# A nanobody against a Hydrotalea adhesin head protein

The surface this nanobody covers is a patch of loop, helix and strand where hydrophobic side chains lie among glutamines, lysines and exposed backbone. It belongs to an auto-transporter adhesin head GIN domain-containing protein from an unclassified Hydrotalea.

Target sequence, possibly one domain of the protein: MSDLFIHTKAGVDIEEAKNMQLNNFHLNVQETKPVVYILNSSAIYFNKFEFNKNTQLLLEVQGGRTKNIVLKNTSLQNSIQVLKTGFGANKNVVQLN

Starting nanobody: QVQLVESGGGLVQAGGSLRLSCAASGITVDDANMAWYRQDPGKQRALVARIYYIGATAYDDSVKGRFTISRDNAKNTVHLQMNSLKPEDTAVYYCNAYDIETEKQYWGQGTQVTVSS

Here is the predicted structure of the unmutated complex.
Amino acid sequence: MSDLFIHTKAGVDIEEAKNMQLNNFHLNVQETKPVVYILNSSAIYFNKFEFNKNTQLLLEVQGGRTKNIVLKNTSLQNSIQVLKTGFGANKNVVQLN
Amino acid sequence: QVQLVESGGGLVQAGGSLRLSCAASGITVDDANMAWYRQDPGKQRALVARIYYIGATAYDDSVKGRFTISRDNAKNTVHLQMNSLKPEDTAVYYCNAYDIETEKQYWGQGTQVTVSS
């Protein structure tokens, strides 16, 4: 999946997904806590992820089945918090840069 | 009570190097998103570098390749290695901690960096 541009009020929810590749993924959302919510998903790959300036929380990742969440080639400086985990997911399920 | 104490600022010639240190107490540096901000007279504080609690780093474009943020969890300190300094790097530099559990921010007192031509 390449070159997606999404303008929404709320962020993106990824639930029970497997083997997603998101290249050149652009989000312009009004609510930035989180920009992306991930629940019980595996092998979710972001490459060249663009998101709002002044983002409060980039990724919220939950669920004990969640693994292999990867961001590559993504500038993190627009976000004060990059990751929040819960409900069985810990921080090591996410790899950044 | 969280305290952040900066050190290592001073006067240096252009092209030189400085290493800033931030000693933290009351907060553990790997349980927080730690950062260095700078402030120019009459302006808001601007991000220079951040190290997230998961270990990822972010830099302002103007300092990429010249500055390196790091942390020493055993000493509970954060550092900013500042190489190839330019006069425009002159500012007050502040250590910042964002506690990931409480979402509270804490600031140090600031340390002056002055780069002469």

Every structure and binding effect here is computed, and none is measured. Numbering runs sequentially along each chain, not by an antibody scheme. Each round mutates the parent sequence, meaning the best design so far.

## The target's I80 loop and its flanks

Binder Y52 hydrogen-bonds to the backbone of target L76 and S79 and rests against L76 and V82. Binder Y98 lies on target I80 and Q81, hydrogen-bonding to the latter. What's the binding verdict on Y52Q+Y98K?

Very unfavorable: predicted binding is much weaker, and no reliable complex emerges. Losing the aromatic rings probably removes important packing, but their effects cannot be separated here.

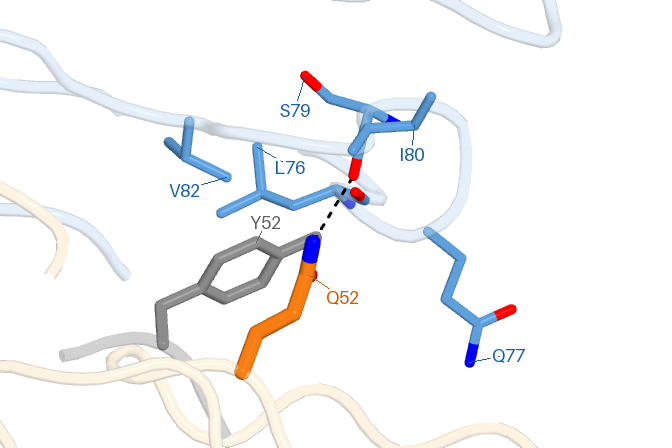
Y52Q beside target L76, Q77, S79, I80 and V82, with the old side chain gray, the new one orange and target residues blue. The close-ups each come from a single predicted structure, whose polar contacts are dashed; the discussion ignores those that don't recur across predictions.

In CDR1, binder N33 hydrogen-bonds to the backbone of target I80. What consequence does N33T have for binding?

Predicted binding becomes stronger, and N33T enters the parent sequence. Threonine keeps the bond, and its branched side chain may hold the bonding group more steadily. Elsewhere, binder R50 gains a bond to the target's Q77 backbone, while target Q81 gains packing from binder I100 and loses its bond to binder E103.

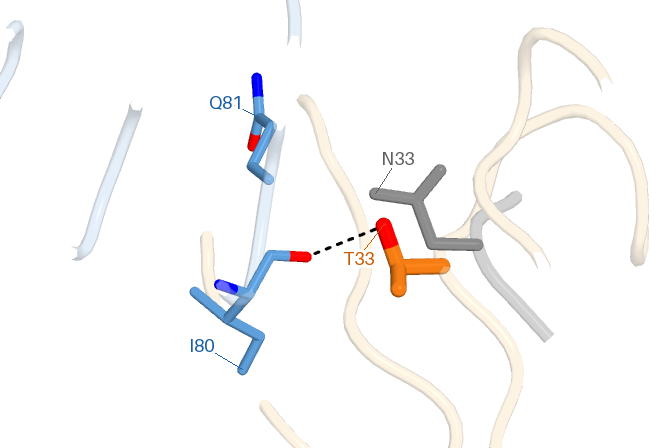
N33T beside target I80 and Q81.

Binder Y53, in CDR2, bonds to the backbone of target L83, while binder Y98 covers target I80 and Q81. Does Y53R+Y98I hurt binding?

Yes, predicted binding weakens. R53 bonds to target T85 but brings its positive charge against target K91, and I98 only grazes the loop. Repulsion and lost packing may both contribute, outweighing gains such as a salt bridge from binder D30 to target K91.

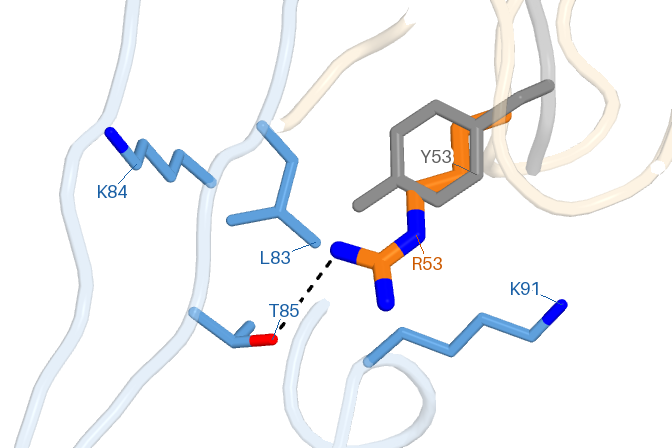
Y53R beside target L83, K84, T85 and K91.

In CDR2, binder R50 bonds to the backbone of target Q77 and S79 and touches I80. In CDR3, binder I100 rests on target Q81. What's the verdict on R50Y+I100V?

Favorable: predicted binding is stronger, and both mutations are kept. Y50 lies against target Q77 and I80, and V100 still meets Q81. Binder T33 and Y53 gain packing against target I80 and L83, respectively. A ring may suit this surface better than arginine does, although either mutation could account for the gain.

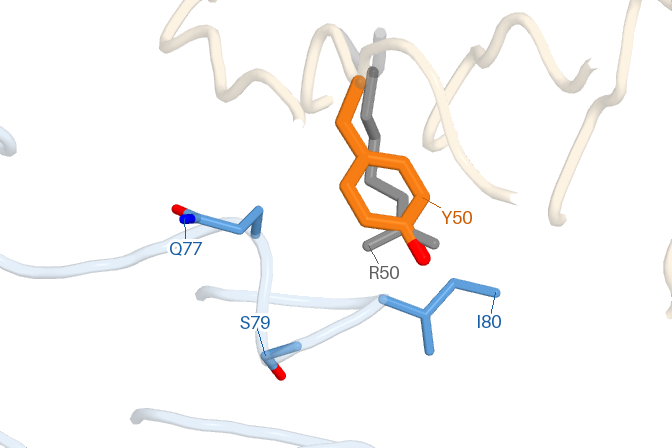
R50Y beside target Q77, S79 and I80.

## The CDR2 and CDR3 contacts

Binder Y53 leans on target L83 and bonds to its backbone, while binder E103 forms a salt bridge with target K33. What does Y53D+E103I do to binding?

Predicted binding becomes far weaker, with no dependable placement of the nanobody. The pair removes a ring and a charge partner together, so neither loss can be singled out.

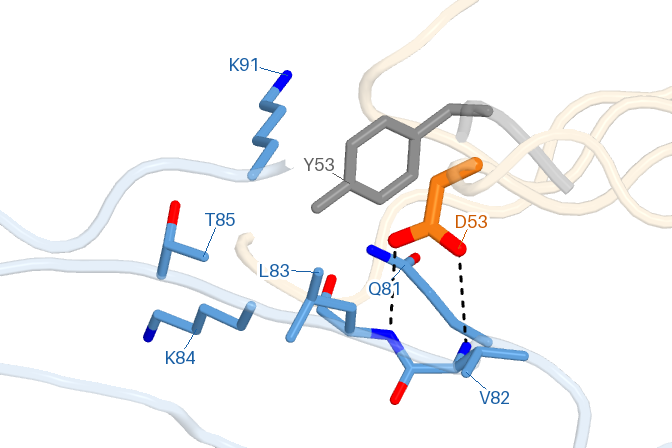
Y53D beside target Q81 through T85 and K91.

Binder Y52 now touches target L76, I80 and V82 while bonding to the L76 and S79 backbone. Does Y52M hurt binding?

Yes, severely in the prediction, which yields no trustworthy bound arrangement. Methionine is hydrophobic but has neither a flat ring nor a hydroxyl. With the earlier glutamine variant, this suggests that the site needs packing and hydrogen bonding together.

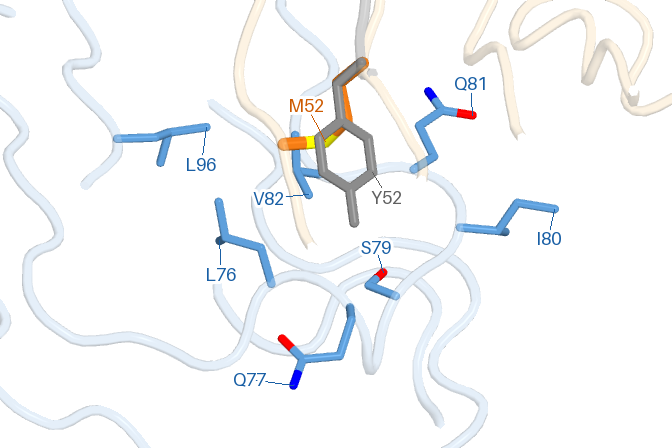
Y52M laid onto the parent's pose, beside target L76, S79, I80, V82 and their neighbors.

Binder Y98, in CDR3, lies across target I80 and Q81. What's the binding verdict on Y98N?

Strongly unfavorable: predicted binding is much weaker. N98 reaches target I80 but loses Q81. A broad ring probably covers this loop better than a small amide, which also fits the rounds that included lysine or isoleucine here.

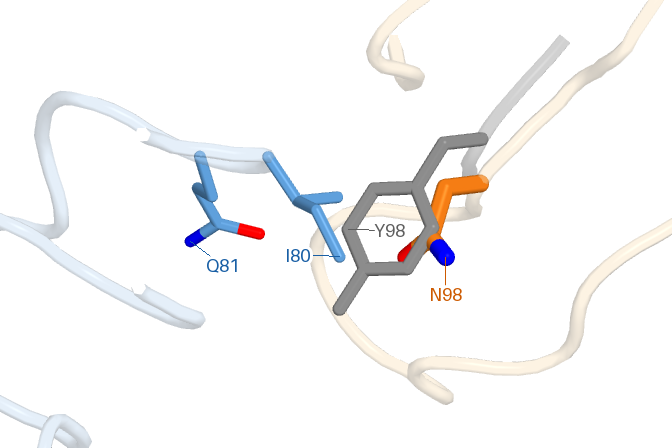
Y98N beside target I80 and Q81.

Binder A58, in CDR2, sits against the target's helical L76 and Q77. What consequence does A58V have?

Predicted binding becomes much weaker, and the complex cannot be modelled with confidence. The chains may approach too closely here to admit valine's extra methyl groups.

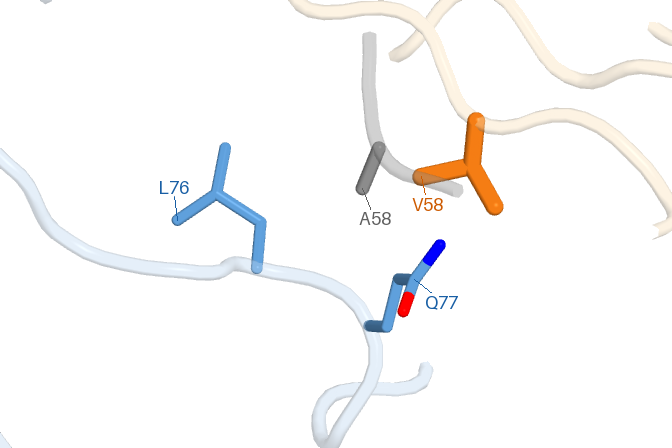
A58V beside target L76 and Q77.

Binder Y53 holds target L83 through packing and a backbone hydrogen bond. Does Y53N hurt binding?

Yes, predicted binding falls sharply. N53 instead makes a backbone hydrogen bond with target K91, which also pairs with binder D30 and lies near the like-charged binder R71. Binder T33 and Y52 lose packing against target I80, and binder Y50 loses target Q77, suggesting a costly shift away from the loop.

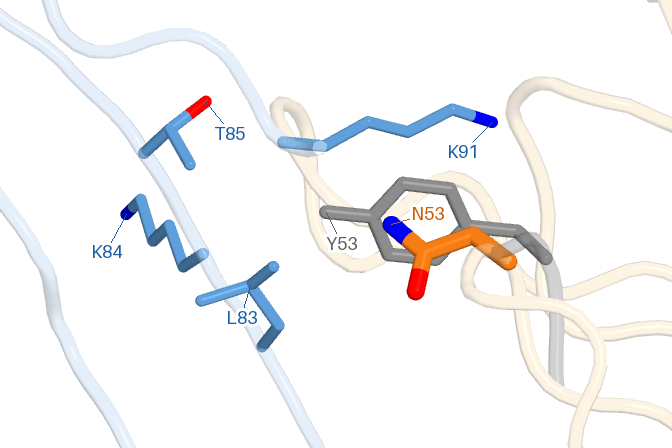
Y53N beside target L83, K84, T85 and K91.

Binder Y50 rests on target Q77 and I80, while binder Q105 only brushes I80. What's the verdict on Y50W+Q105V?

Very unfavorable: predicted binding is far weaker. W50 scarcely reaches target Q77, V105 has no lasting contact, and binder T33 and Y52 lose their hold on target I80. Tryptophan's bulk may displace the loop, though this round does not isolate it.

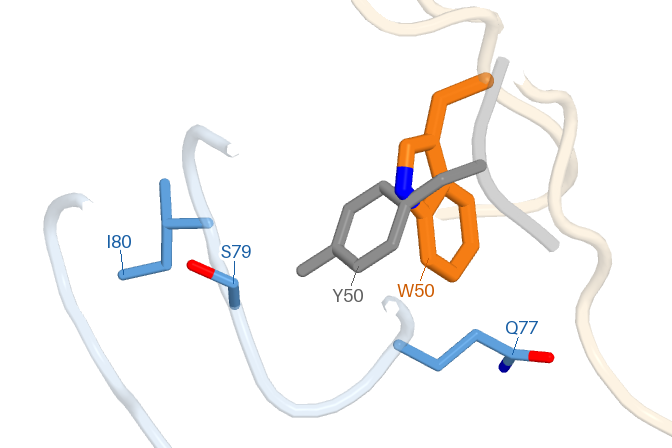
Y50W beside target Q77, S79 and I80.

## The target's strands and the binder's periphery

Binder A56, in CDR2, touches L96 on a target strand. What consequence does A56V have for binding?

Predicted binding becomes stronger, and A56V joins the parent sequence. V56 keeps the contact, and the binder's framework residue L47 settles against target Q77. Valine probably fills spare room beside the leucine, room that position 58 appears to lack.

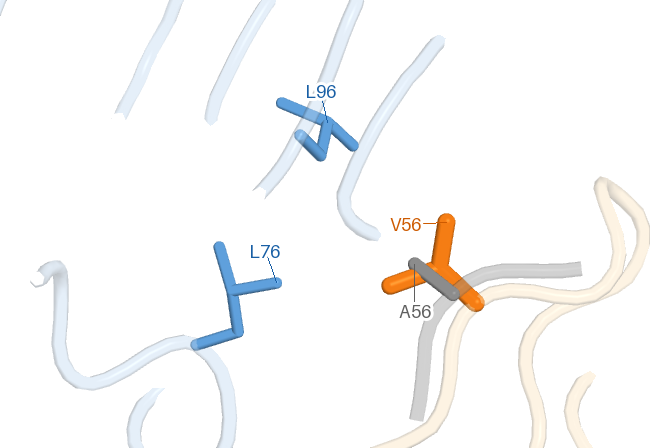
A56V beside target L76 and L96.

In this parent sequence, binder Y53 still rests on target L83 and bonds to its backbone. Does Y53D hurt binding?

Yes, predicted binding is much weaker, and no convincing complex forms. Aspartate probably cannot reproduce the longer tyrosine's contacts, and in this sequence nothing appears to compensate.

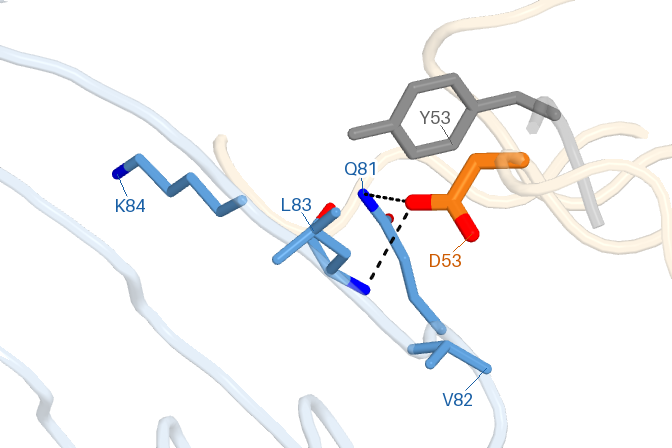
Y53D beside target Q81, V82, L83 and K84.

Binder K104, in CDR3, makes no persistent contact with the target. What's the binding verdict on K104E?

Indifferent: predicted binding shows no real change, and the parent sequence stays. E104 also stays clear of the target, which may explain why the charge reversal is tolerated.

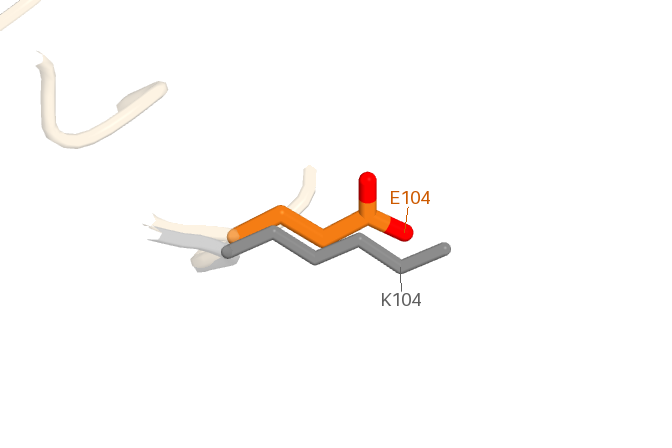
K104E, with no target residue near enough to draw.

Binder D31, in CDR1, has no regular partner on the target. What consequence does D31E have?

Essentially none is predicted, so the mutation is not kept. Glutamate preserves the charge, and its extra length brings no stable contact.

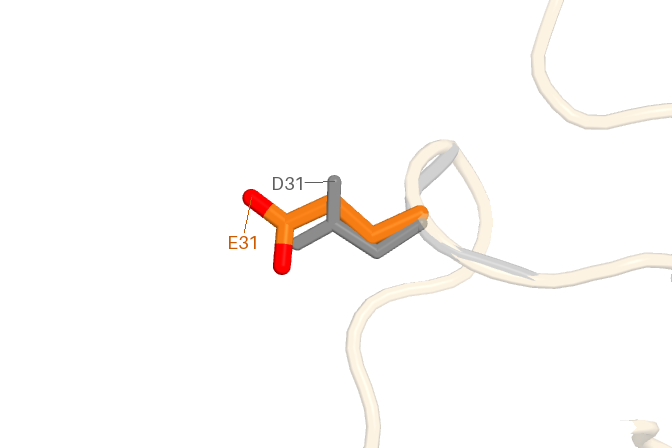
D31E, with no target residue within drawing range.

## From target K91 to the I80 loop

Binder I54, in CDR2, nestles among target L83, K91 and L96, and binder Q105 now rests on target I80. Does I54V+Q105E hurt binding?

Yes, the predicted loss is large, leaving the bound position uncertain. Trimming isoleucine may open a gap, and glutamate may put a charge against hydrophobic I80. Either could be responsible.

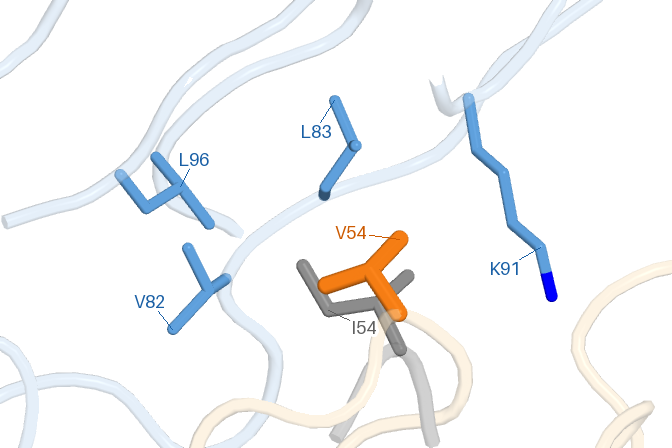
I54V beside target V82, L83, K91 and L96.

Binder Y53 retains its packing and backbone bond with target L83, while binder K104 has no steady partner. What's the verdict on Y53D+K104E?

Favorable: predicted binding is stronger, and both mutations carry forward. D53 forms a salt bridge with target K91. Binder Y52 gains packing against target Q81 as binder Y98 loses it, and binder I54 leaves target L96.

On this same parent sequence, Y53D alone is predicted to be very harmful and K104E alone neutral, so the gain belongs to the combination. The salt bridge may compensate for the missing tyrosine, but the contacts do not explain why E104 is needed, since it still has no lasting contact with the target.

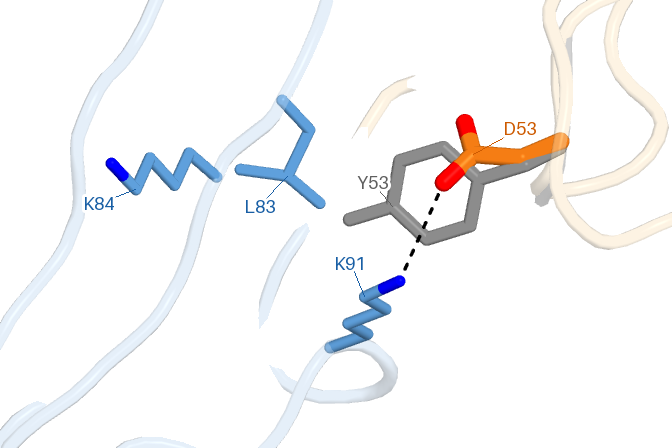
Y53D beside target L83, K84 and K91.

Binder D53 now pairs with the positive charge of target K91. What does D53Q do to binding?

Predicted binding becomes weaker. Neutral Q53 finds no stable partner, which supports the inference that the salt bridge contributes in this sequence.

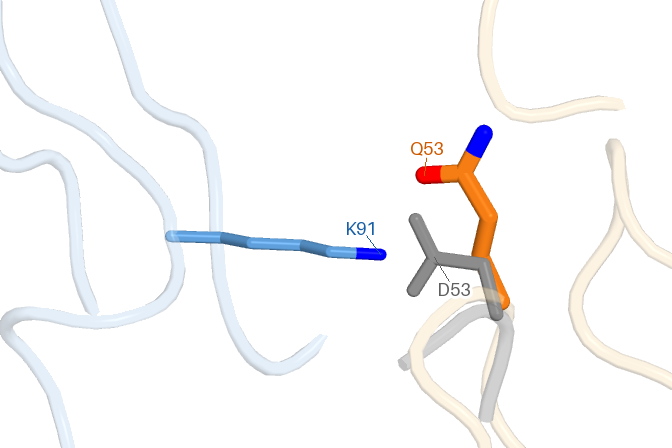
D53Q beside target K91.

Binder T33 touches target I80 and bonds to its backbone, while binder V56 meets target L96. Does T33W+V56I hurt binding?

Yes, predicted binding drops steeply, with no credible bound structure. Both mutations add bulk at existing contacts, so crowding is plausible, though neither is tested alone.

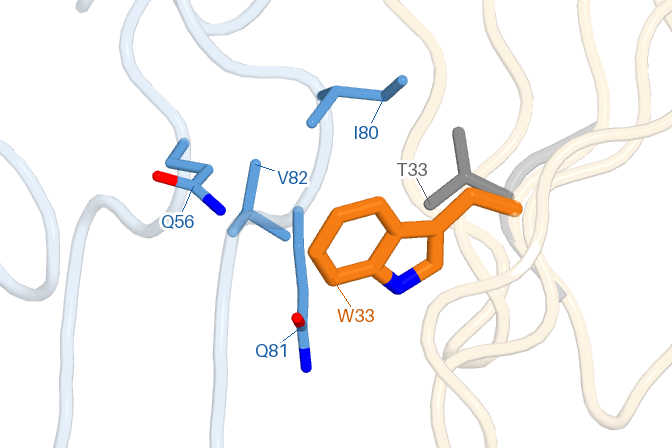
T33W laid onto the parent's pose, beside target Q56, I80, Q81 and V82.

## The whole interface

The best design carries N33T+R50Y+Y53D+A56V+I100V+K104E. Its interface is confidently modelled, and its predicted binding is far stronger than that of the starting nanobody.

Final sequence: QVQLVESGGGLVQAGGSLRLSCAASGITVDDATMAWYRQDPGKQRALVAYIYDIGVTAYDDSVKGRFTISRDNAKNTVHLQMNSLKPEDTAVYYCNAYDVETEEQYWGQGTQVTVSS

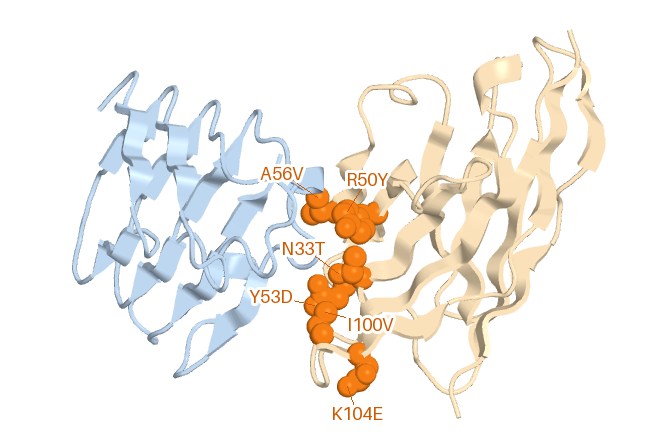
The final complex, with the target pale blue, the binder pale orange and side chains that differ from the start as orange spheres.

The predictions favor a binder that covers the target's stretch from L76 to V82 with tyrosines and bonds to its exposed backbone. Binder Y52 does both jobs, Y98 covers target I80, and the compact T33 bonds to that residue's backbone. Binder Y50 and V100, favored as a pair, supply packing from target Q77 to Q81.

Around these, the predictions favor closely sized hydrophobic side chains on the binder: alanine at 58 against the target's L76 and Q77, valine at 56 against its L96, and probably isoleucine at 54 against its L83. Acidic residues meet the target's lysines, binder E103 with K33 and binder D53 with K91. D53 is favored only alongside E104, and without that partner tyrosine is the best residue tried at 53.

The predictions argue against removing the rings at binder positions 52 and 98, enlarging 58, or placing a neutral amide at 53. Tryptophan at 33 or 50 and arginine at 53 also look unfavorable, although each is seen only together with a second mutation.